Nanobody replacements against a Hydrogenimonas beta-lactamase

An aspartate set among tyrosines was the most distinctive residue of the binding site on this Hydrogenimonas beta-lactamase, a mostly helical surface rich in glutamates.

Target sequence (possibly a single domain): MEEKQYTLDEAIELYENEKYEESLKALKQHKKNAEAQYYLGMIYYEGFGVEKDIETAKYWFKRASRQGSLDGEYMLLCCEGNTTSCCKA

Starting nanobody (VHH): EVQLVESGGGVVQPGGSLRLSCAASGFPLRLLTMYWYRQAAGIERELIARIRRRGKTEYVDSVKGRFTISRDNSENTMYLQMNSLRAEDTGLYYCAKREGSRSDDPEVIWGQGTLVTVSS

Structure prediction before any mutation:
Amino acid sequence: MEEKQYTLDEAIELYENEKYEESLKALKQHKKNAEAQYYLGMIYYEGFGVEKDIETAKYWFKRASRQGSLDGEYMLLCCEGNTTSCCKA
Amino acid sequence: EVQLVESGGGVVQPGGSLRLSCAASGFPLRLLTMYWYRQAAGIERELIARIRRRGKTEYVDSVKGRFTISRDNSENTMYLQMNSLRAEDTGLYYCAKREGSRSDDPEVIWGQGTLVTVSS
């Protein structure tokens, strides 16, 4: 009950300022939002402030993709394909 | 897997301009925060600019107003437009991507660097 409340913009700003552990907590308050889902995926994909977890990353990217996130769709393909798909950017 | 290749360096007079390029492969630049660093002889590399995924740009005071970072997502290339160049801008310029690790030892992917010489 004492957890700090973050807006979506604050959660993204934390990510962009490389405050990844706090960003993770803030993003989890917005689990239904496609942008938040994309950044959650990136945190686990890269291992920002957490251990890399590709399966968790795929889960979040898939959620973002289903809501029309093109970046989420691209990253999901990277996670499901080989690194060659990511190299063609 | 990520590879970065800088180009566009050269010799220029004070007050002149140069545009550096950073061609990336292995990951789309549009999805990353990307960085420019520079290194003068005998000095450690210093961060000078970054561009965030959503396009926000940030600069250290010594280059603010003179340098502009941008990118072309279709070419997967980042740029640094350098105007009003000064002798102290001389050095090797690197683009960089940071990779995550569990808070232990963040990794930085560097290019080979491109030399900028501002001759007085």
């Amino acid at each position: 009950m004492e957890e700090k409340q973050y807006t979506l913009d604050e959660a993204i700003e934390l990510y962009e300022n490389e405050k990844y552990e706090e960003s993770l907590k803030a993003l989890k308050q917005h689990k239904k939002n496609a942008e938040a889902q994309y950044y959650l995926g990136m945190i686990y994909y890269e291992g920002f402030g957490v251990e890399k977890d590709i399966e968790t990353a795929k889960y979040w990217f898939k959620r973002a993709s289903r809501q029309g996130s093109l970046d989420g769709e691209y990253m999901l393909l990277c996670c499901e394909g080989n690194t060659t798909s990511c190299c063609k950017a | 897997e990520v590879q970065l290749v800088e180009s566009g360096g050269g010799v220029v007079q004070p007050g002149g301009s140069l545009r550096l390029s950073c061609a990336a492969s292995g990951f789309p630049l549009r999805l990353l925060t990307m960085y420019w660093y520079r290194q003068a002889a005998g000095i450690e590399r210093e961060l000078i600019a970054r561009i965030r995924r959503r396009g926000k740009t940030e600069y250290v005071d010594s280059v603010k107003g003179r340098f502009t970072i941008s990118r072309d997502n279709s070419e997967n290339t980042m740029y640094l437009q350098m105007n009003s160049l000064r002798a102290e801008d001389t050095g090797l310029y690197y683009c960089a991507k940071r990779e995550g690790s569990r808070s232990d030892d963040p990794e930085v992917i560097w290019g080979q660097g491109t030399l900028v010489t501002v001759s007085s």

Every structure and binding outcome here was computed, and none was checked by experiment. Numbering runs sequentially along each chain and follows no antibody scheme.

In the starting model, the nanobody's CDR1 loop lay against that aspartate, target Asp71, and its neighbors Tyr74 and Met75. CDR2 reached from target Glu13 and Glu16 to Glu35 and Asp71, while CDR3 met target Glu18, Glu46 and Glu51. All replacements were in the nanobody, and each mutant was built from and compared with the template, the best design up to that point.

1. G26V+R102H changed Gly26 in CDR1, which grazed target Cys86 and Cys87, and Arg102 in CDR3, which rested against target Glu51. The mutant came out level in the prediction and was not kept. In a shifted pose, Val26 only brushed the target, His102 found no steady partner, and binder Lys97 lost its salt bridge to target Glu46. Neither original residue seemed essential in this template.

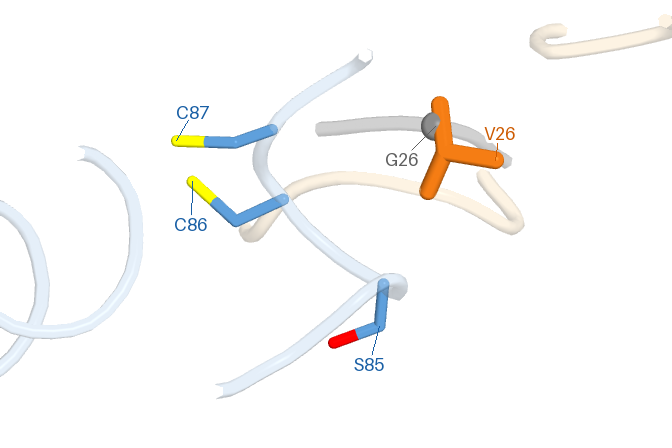
G26V is shown with target Ser85, Cys86 and Cys87, with the old residue in gray, the new one in orange and the target in blue. In every panel, a dashed line is a polar contact in that particular model; only those that persist from model to model count as bonds in the text.

2. R50Q+S101D altered Arg50 in CDR2, in light contact with target Glu16, Asn17 and Glu18, and Ser101 in CDR3, which skimmed target Gly47 and Gly49. The pair was predicted to weaken binding, and no reliable pose emerged. Both replacements made the binder more negative near an acidic surface, a plausible cost, but their effects could not be separated.

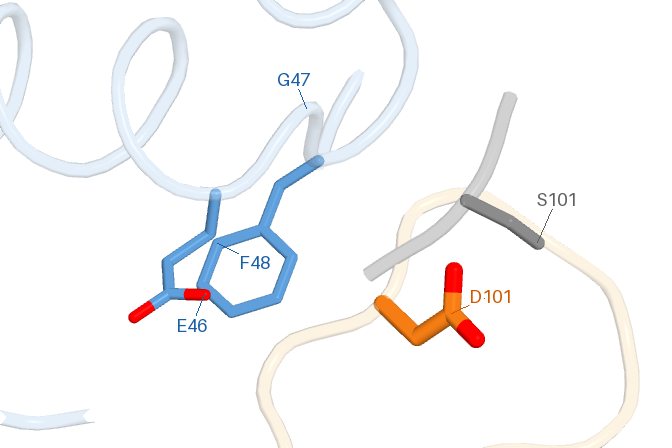
S101D is shown with target Glu46, Gly47 and Phe48.

3. P28F put an aromatic ring in place of CDR1 Pro28, which lay against target Tyr74. Predicted binding was essentially unchanged, so proline stayed. Phe28 gave up the tyrosine contact and only grazed target Cys86. Binder Leu31 gained a backbone hydrogen bond to target Tyr38 while binder Lys56 lost its salt bridge to target Glu13, so gains and losses may have cancelled.

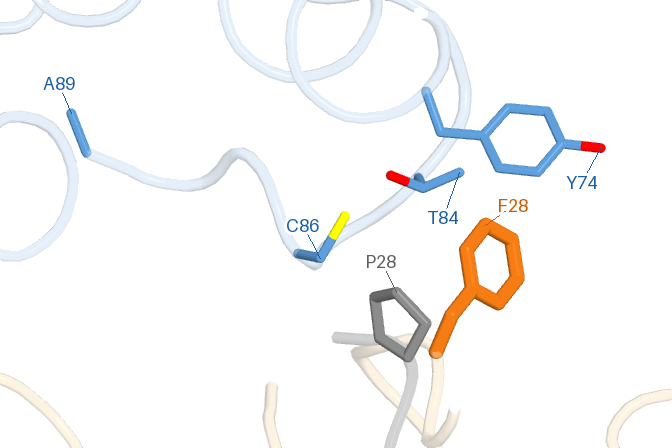
P28F appears with target Tyr74, Thr84, Cys86 and Ala89.

4. R52Y+R102K replaced CDR2 Arg52, which leaned on and salt-bridged target Glu16 and hydrogen-bonded to Asn17, along with binder Arg102 beside target Glu51. The mutant matched the template in silico and was set aside. Tyr52 still lay against Glu16, and Lys102 just reached target Gly49. Binder Arg54 picked up a salt bridge to Glu16, perhaps compensating for the one removed.

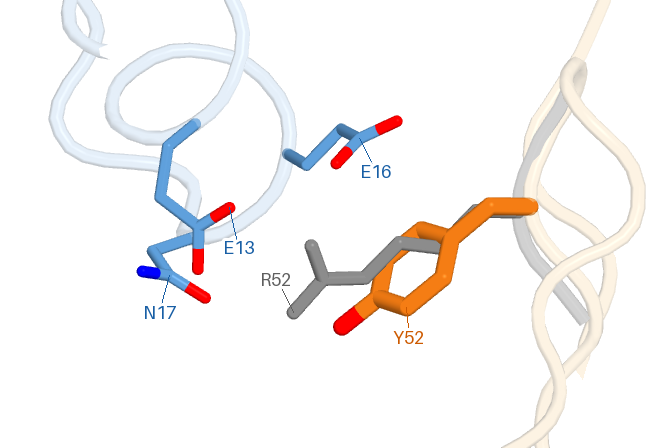
R52Y is drawn with target Glu13, Glu16 and Asn17.

5. P28L+R30L placed leucines in CDR1, where Pro28 had touched target Tyr74 and Arg30 had formed a salt bridge with target Asp71. This mutant was predicted to strengthen binding and became the template. Leu28 nestled against target Tyr74 and Cys86, while Leu30 hardly met Asp71. The pose shifted, adding hydrogen bonds from the binder's Leu31 backbone to target Tyr38 and from binder Thr33 and Arg50 to target Glu16, although binder Tyr35 lost its bond to target Glu18. The new seating may explain the gain, which could not be assigned to either leucine alone.

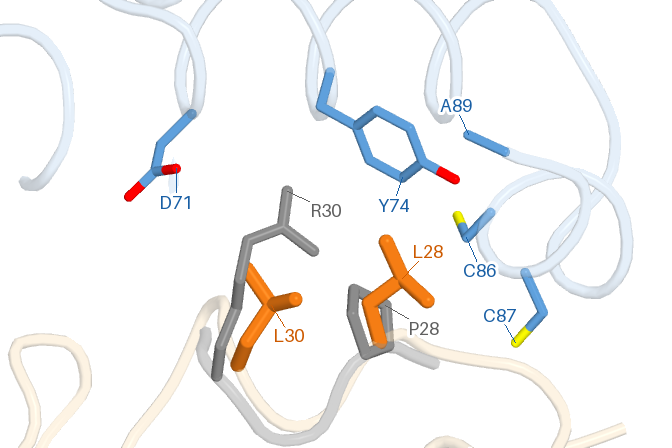
P28L+R30L is shown with target Asp71, Tyr74, Cys86, Cys87 and Ala89.

6. K97Y exchanged CDR3 Lys97, the salt-bridge partner of target Glu46, for tyrosine. It came out far behind in the prediction, with no dependable pose. Because mutant 1 had lost the same bridge without penalty, the bulky ring or the loss of positive charge probably mattered beyond that particular contact.

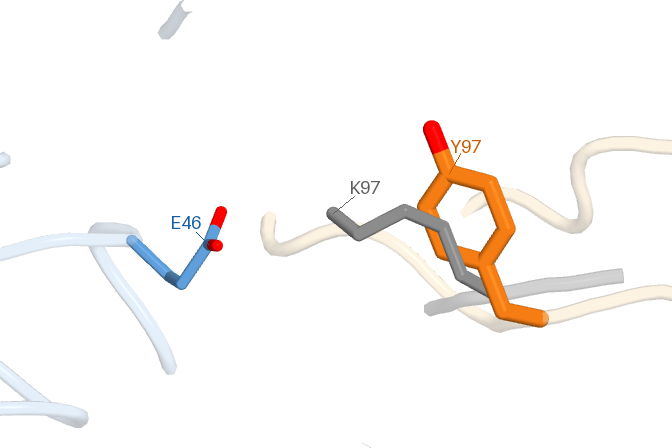
K97Y is shown beside target Glu46.

7. G100S added a side chain to CDR3 Gly100, whose backbone hydrogen-bonded to the backbone of target Glu46. The replacement was computed to be highly unfavorable, and the binder could not be placed with confidence. The loop may have needed glycine's small size or backbone freedom to approach so closely.

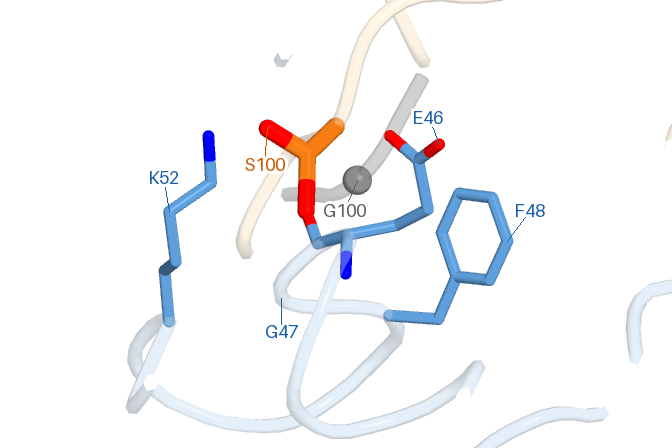
G100S appears with target Glu46, Gly47, Phe48 and Lys52.

8. R102V substituted valine for CDR3 Arg102, which in this template formed a salt bridge with target Glu51. The mutant underperformed in silico, and its pose was uncertain. A short hydrophobic side chain probably suited these acidic surroundings less well than the polar histidine and lysine tolerated earlier, although those came in paired replacements on another template.

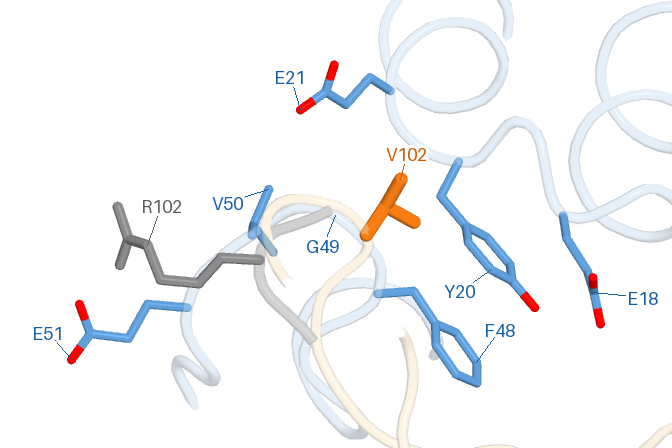
R102V is laid onto the template's pose, with target residues including Glu18, Glu21 and Glu51.

9. T33M lengthened CDR1 Thr33, which hydrogen-bonded to target Glu16. It was predicted to diminish binding and gave no trustworthy pose. Methionine lacks the hydroxyl and needs more room, and either difference could have been responsible.

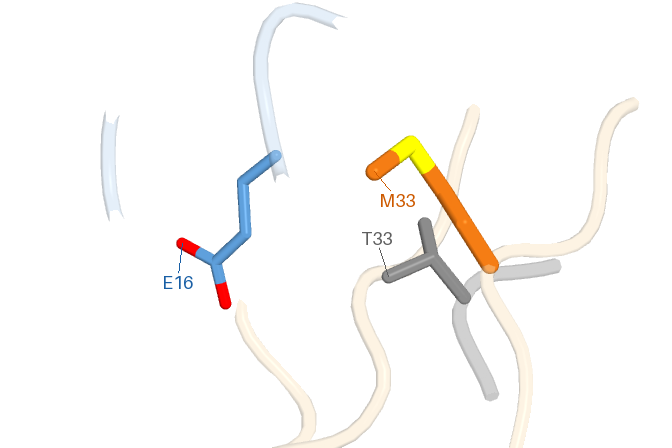
T33M is drawn beside target Glu16.

10. G26S introduced serine at CDR1 Gly26, which only brushed target Cys87. The mutant came out behind in the prediction, without a well-defined pose. The contacts did not explain this, and valine's tolerance in mutant 1 argued against a strict need for glycine.

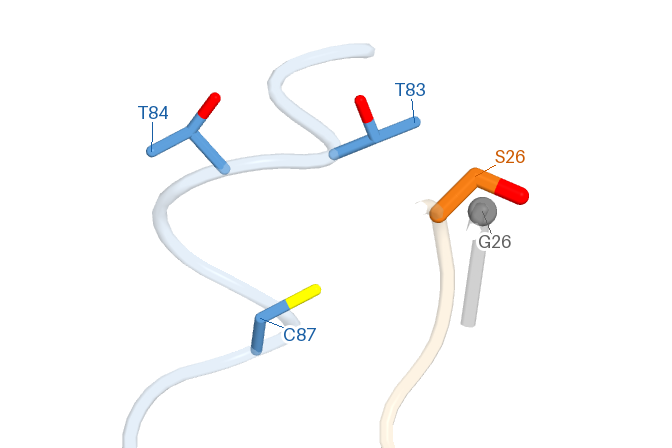
G26S is shown with target Thr83, Thr84 and Cys87.

11. R53Y replaced CDR2 Arg53, which salt-bridged target Glu35 and Asp71, lay against Tyr38 and hydrogen-bonded to Tyr39. Binding was predicted to weaken sharply, and no convincing complex formed in the model. A neutral tyrosine presumably could not link the carboxylates as arginine had.

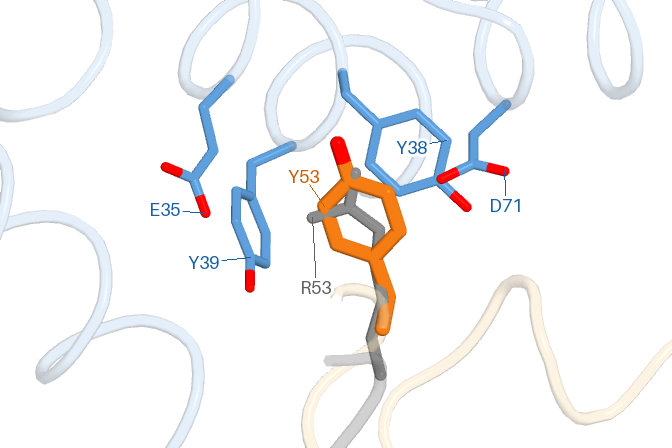
R53Y appears with target Glu35, Tyr38, Tyr39 and Asp71.

12. R102D reversed the charge of CDR3 Arg102, the partner of target Glu51. The mutant underperformed by a wide margin in silico, leaving the pose unresolved. The penalty exceeded valine's, consistent with repulsion from nearby target glutamates on top of the lost salt bridge.

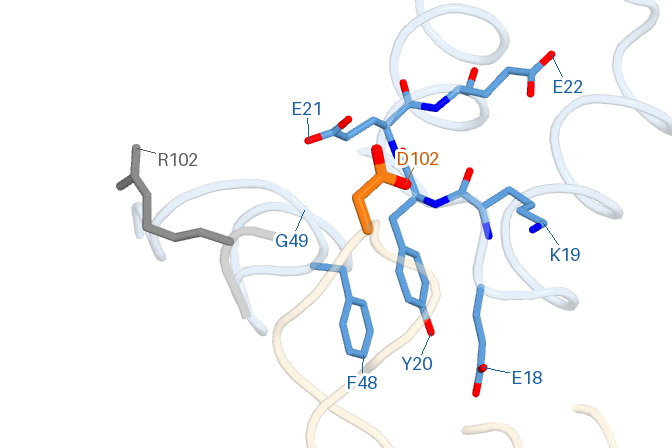
R102D is laid onto the template's pose, with target residues including Glu18, Glu21 and Glu22.

13. R52T shortened CDR2 Arg52, which by now salt-bridged target Glu13 and rested on Glu16. It was predicted to boost binding greatly and was carried forward. Thr52 both sat against Glu16 and hydrogen-bonded to it. Binder Arg54 traded its salt bridge with target Glu35 for one with Asp9 and settled against Ile12, and binder Tyr35 regained target Glu18. The bonds from binder Thr33 to target Glu16 and from binder Lys97 to target Glu46 were lost. A compact hydroxyl side chain probably fitted beside Glu16 better than arginine or tyrosine, letting its neighbors rearrange.

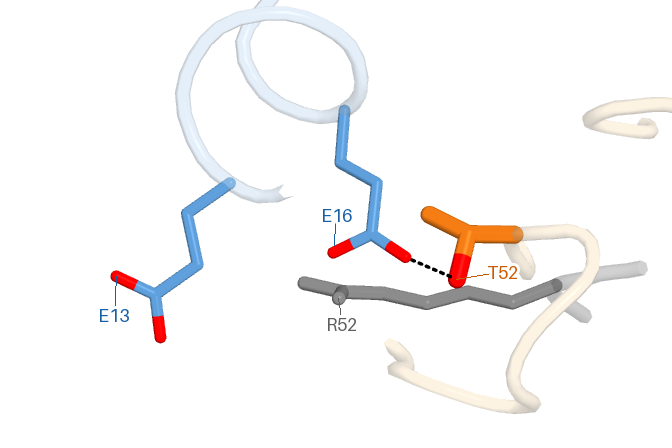
R52T is shown with target Glu13 and Glu16.

14. E58N neutralized CDR2 Glu58, which lightly touched target Asn17. The change was computed to be unfavorable. Asn58 made no lasting contact, although binder Lys56 gained a salt bridge to target Glu13. The contacts offered no clear reason, and removing negative charge evidently did not help everywhere.

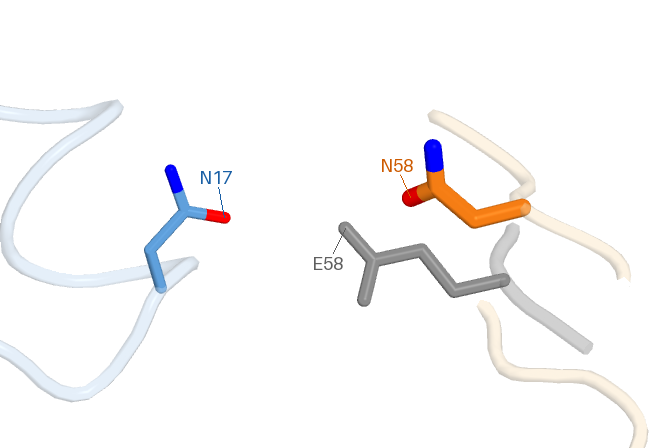
E58N is drawn beside target Asn17.

15. R53K kept the charge of CDR2 Arg53, which bridged target Glu35 and Asp71 alongside Tyr38 and Tyr39. In the prediction, the mutant came out far behind. Lys53 retained the Asp71 salt bridge and still lay against the tyrosines, but lost the Glu35 bridge and the Tyr39 hydrogen bond. Binder Arg54 also exchanged target Glu16 for Glu35. Together with R53Y, this suggested that the pocket needed arginine's broad guanidinium group, which can bond in several directions at once.

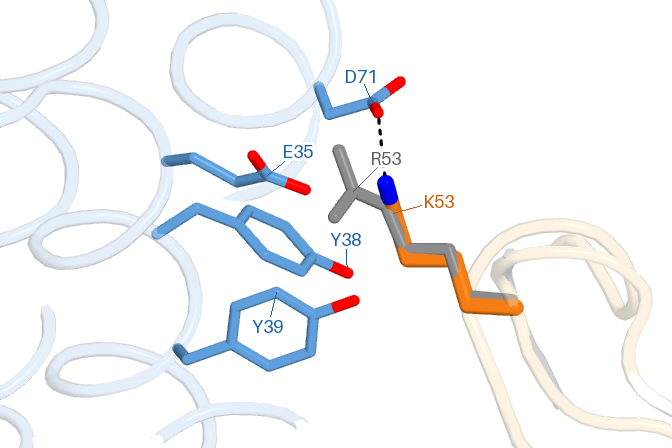
R53K appears with target Glu35, Tyr38, Tyr39 and Asp71.

16. S101L enlarged CDR3 Ser101, which skimmed target Gly47, Phe48 and Gly49. The replacement was predicted to diminish binding, even though Leu101 made hydrophobic contact with Phe48. A small, neutral polar residue may have been a better match for the backbone of this glycine-rich target loop.

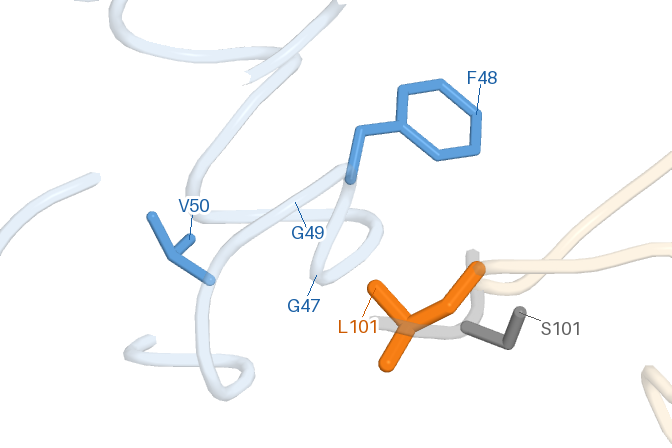
S101L is shown with target Gly47, Phe48, Gly49 and Val50.

17. L28P restored proline at CDR1 Leu28, which rested on target Tyr74. The mutant tied with the template in silico, and leucine was retained. Pro28 lay against target Met75, and binder Lys97 recovered its salt bridge to target Glu46. This hinted that R30L had supplied the gain in mutant 5, though the template had since changed.

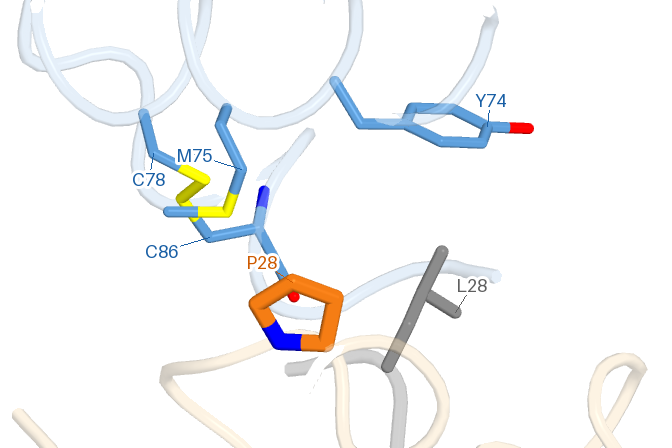
L28P is drawn with target Tyr74, Met75, Cys78 and Cys86.

18. V108Y put tyrosine at CDR3 Val108, which had no consistent contact with the target. The mutant outperformed the template in silico and replaced it. Tyr108 hydrogen-bonded to target Glu18. Binder Leu32 and Arg98 gained contact with target Met42 and Phe48, respectively, and binder Lys97 again bridged target Glu46. Tyrosine's reach and hydroxyl probably supplied an anchor that valine could not.

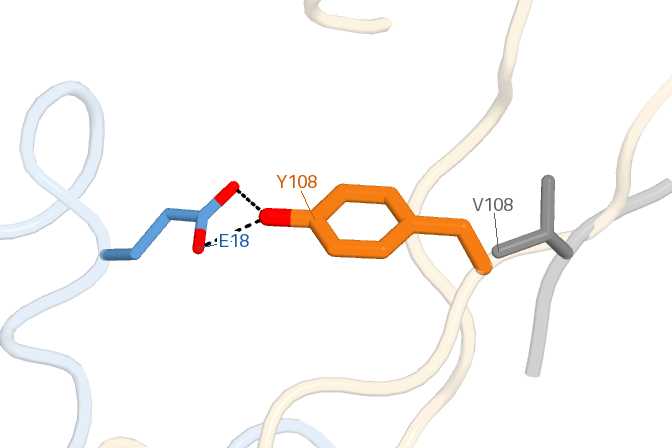
V108Y is shown beside target Glu18.

The best design was mutant 18, which carried P28L+R30L+R52T+V108Y and came out far ahead of the starting nanobody, with a confidently predicted interface.

Final sequence: EVQLVESGGGVVQPGGSLRLSCAASGFLLLLLTMYWYRQAAGIERELIARITRRGKTEYVDSVKGRFTISRDNSENTMYLQMNSLRAEDTGLYYCAKREGSRSDDPEYIWGQGTLVTVSS

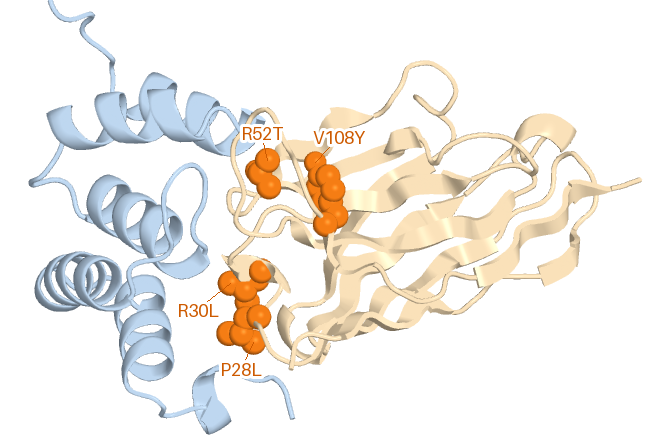
The whole final complex is shown with the target in pale blue, the binder in pale orange and the side chains that differ from the start as orange spheres.

Against this target, the predictions favored well-placed positive charges and hydroxyl groups facing the acidic residues. Binder position 53 called for arginine between target Glu35 and Asp71, supported by binder Arg54, Lys56, Lys97 and Arg98 on other carboxylates. A small hydroxyl side chain at binder position 52 suited target Glu16, and binder tyrosines at 35 and 108 suited target Glu18. In CDR1, binder Leu28, Leu31 and Leu32 covered target Tyr74, Met75 and Met42, with position 28 tolerant of change and no need for arginine at 30. CDR3 fared best with small Gly100 and Ser101 against the backbone of target Glu46 to Gly49, while binder Ser103 hydrogen-bonded around target Glu21.

The predictions disfavored lysine or tyrosine at binder position 53, tyrosine at 97, the larger side chains tried at 33, 100 and 101, and valine or especially aspartate at 102. Serine at 26 and asparagine at 58 were also disfavored, for unclear reasons. Positive charge alone was a poor guide, since two of the three predicted improvements removed an arginine.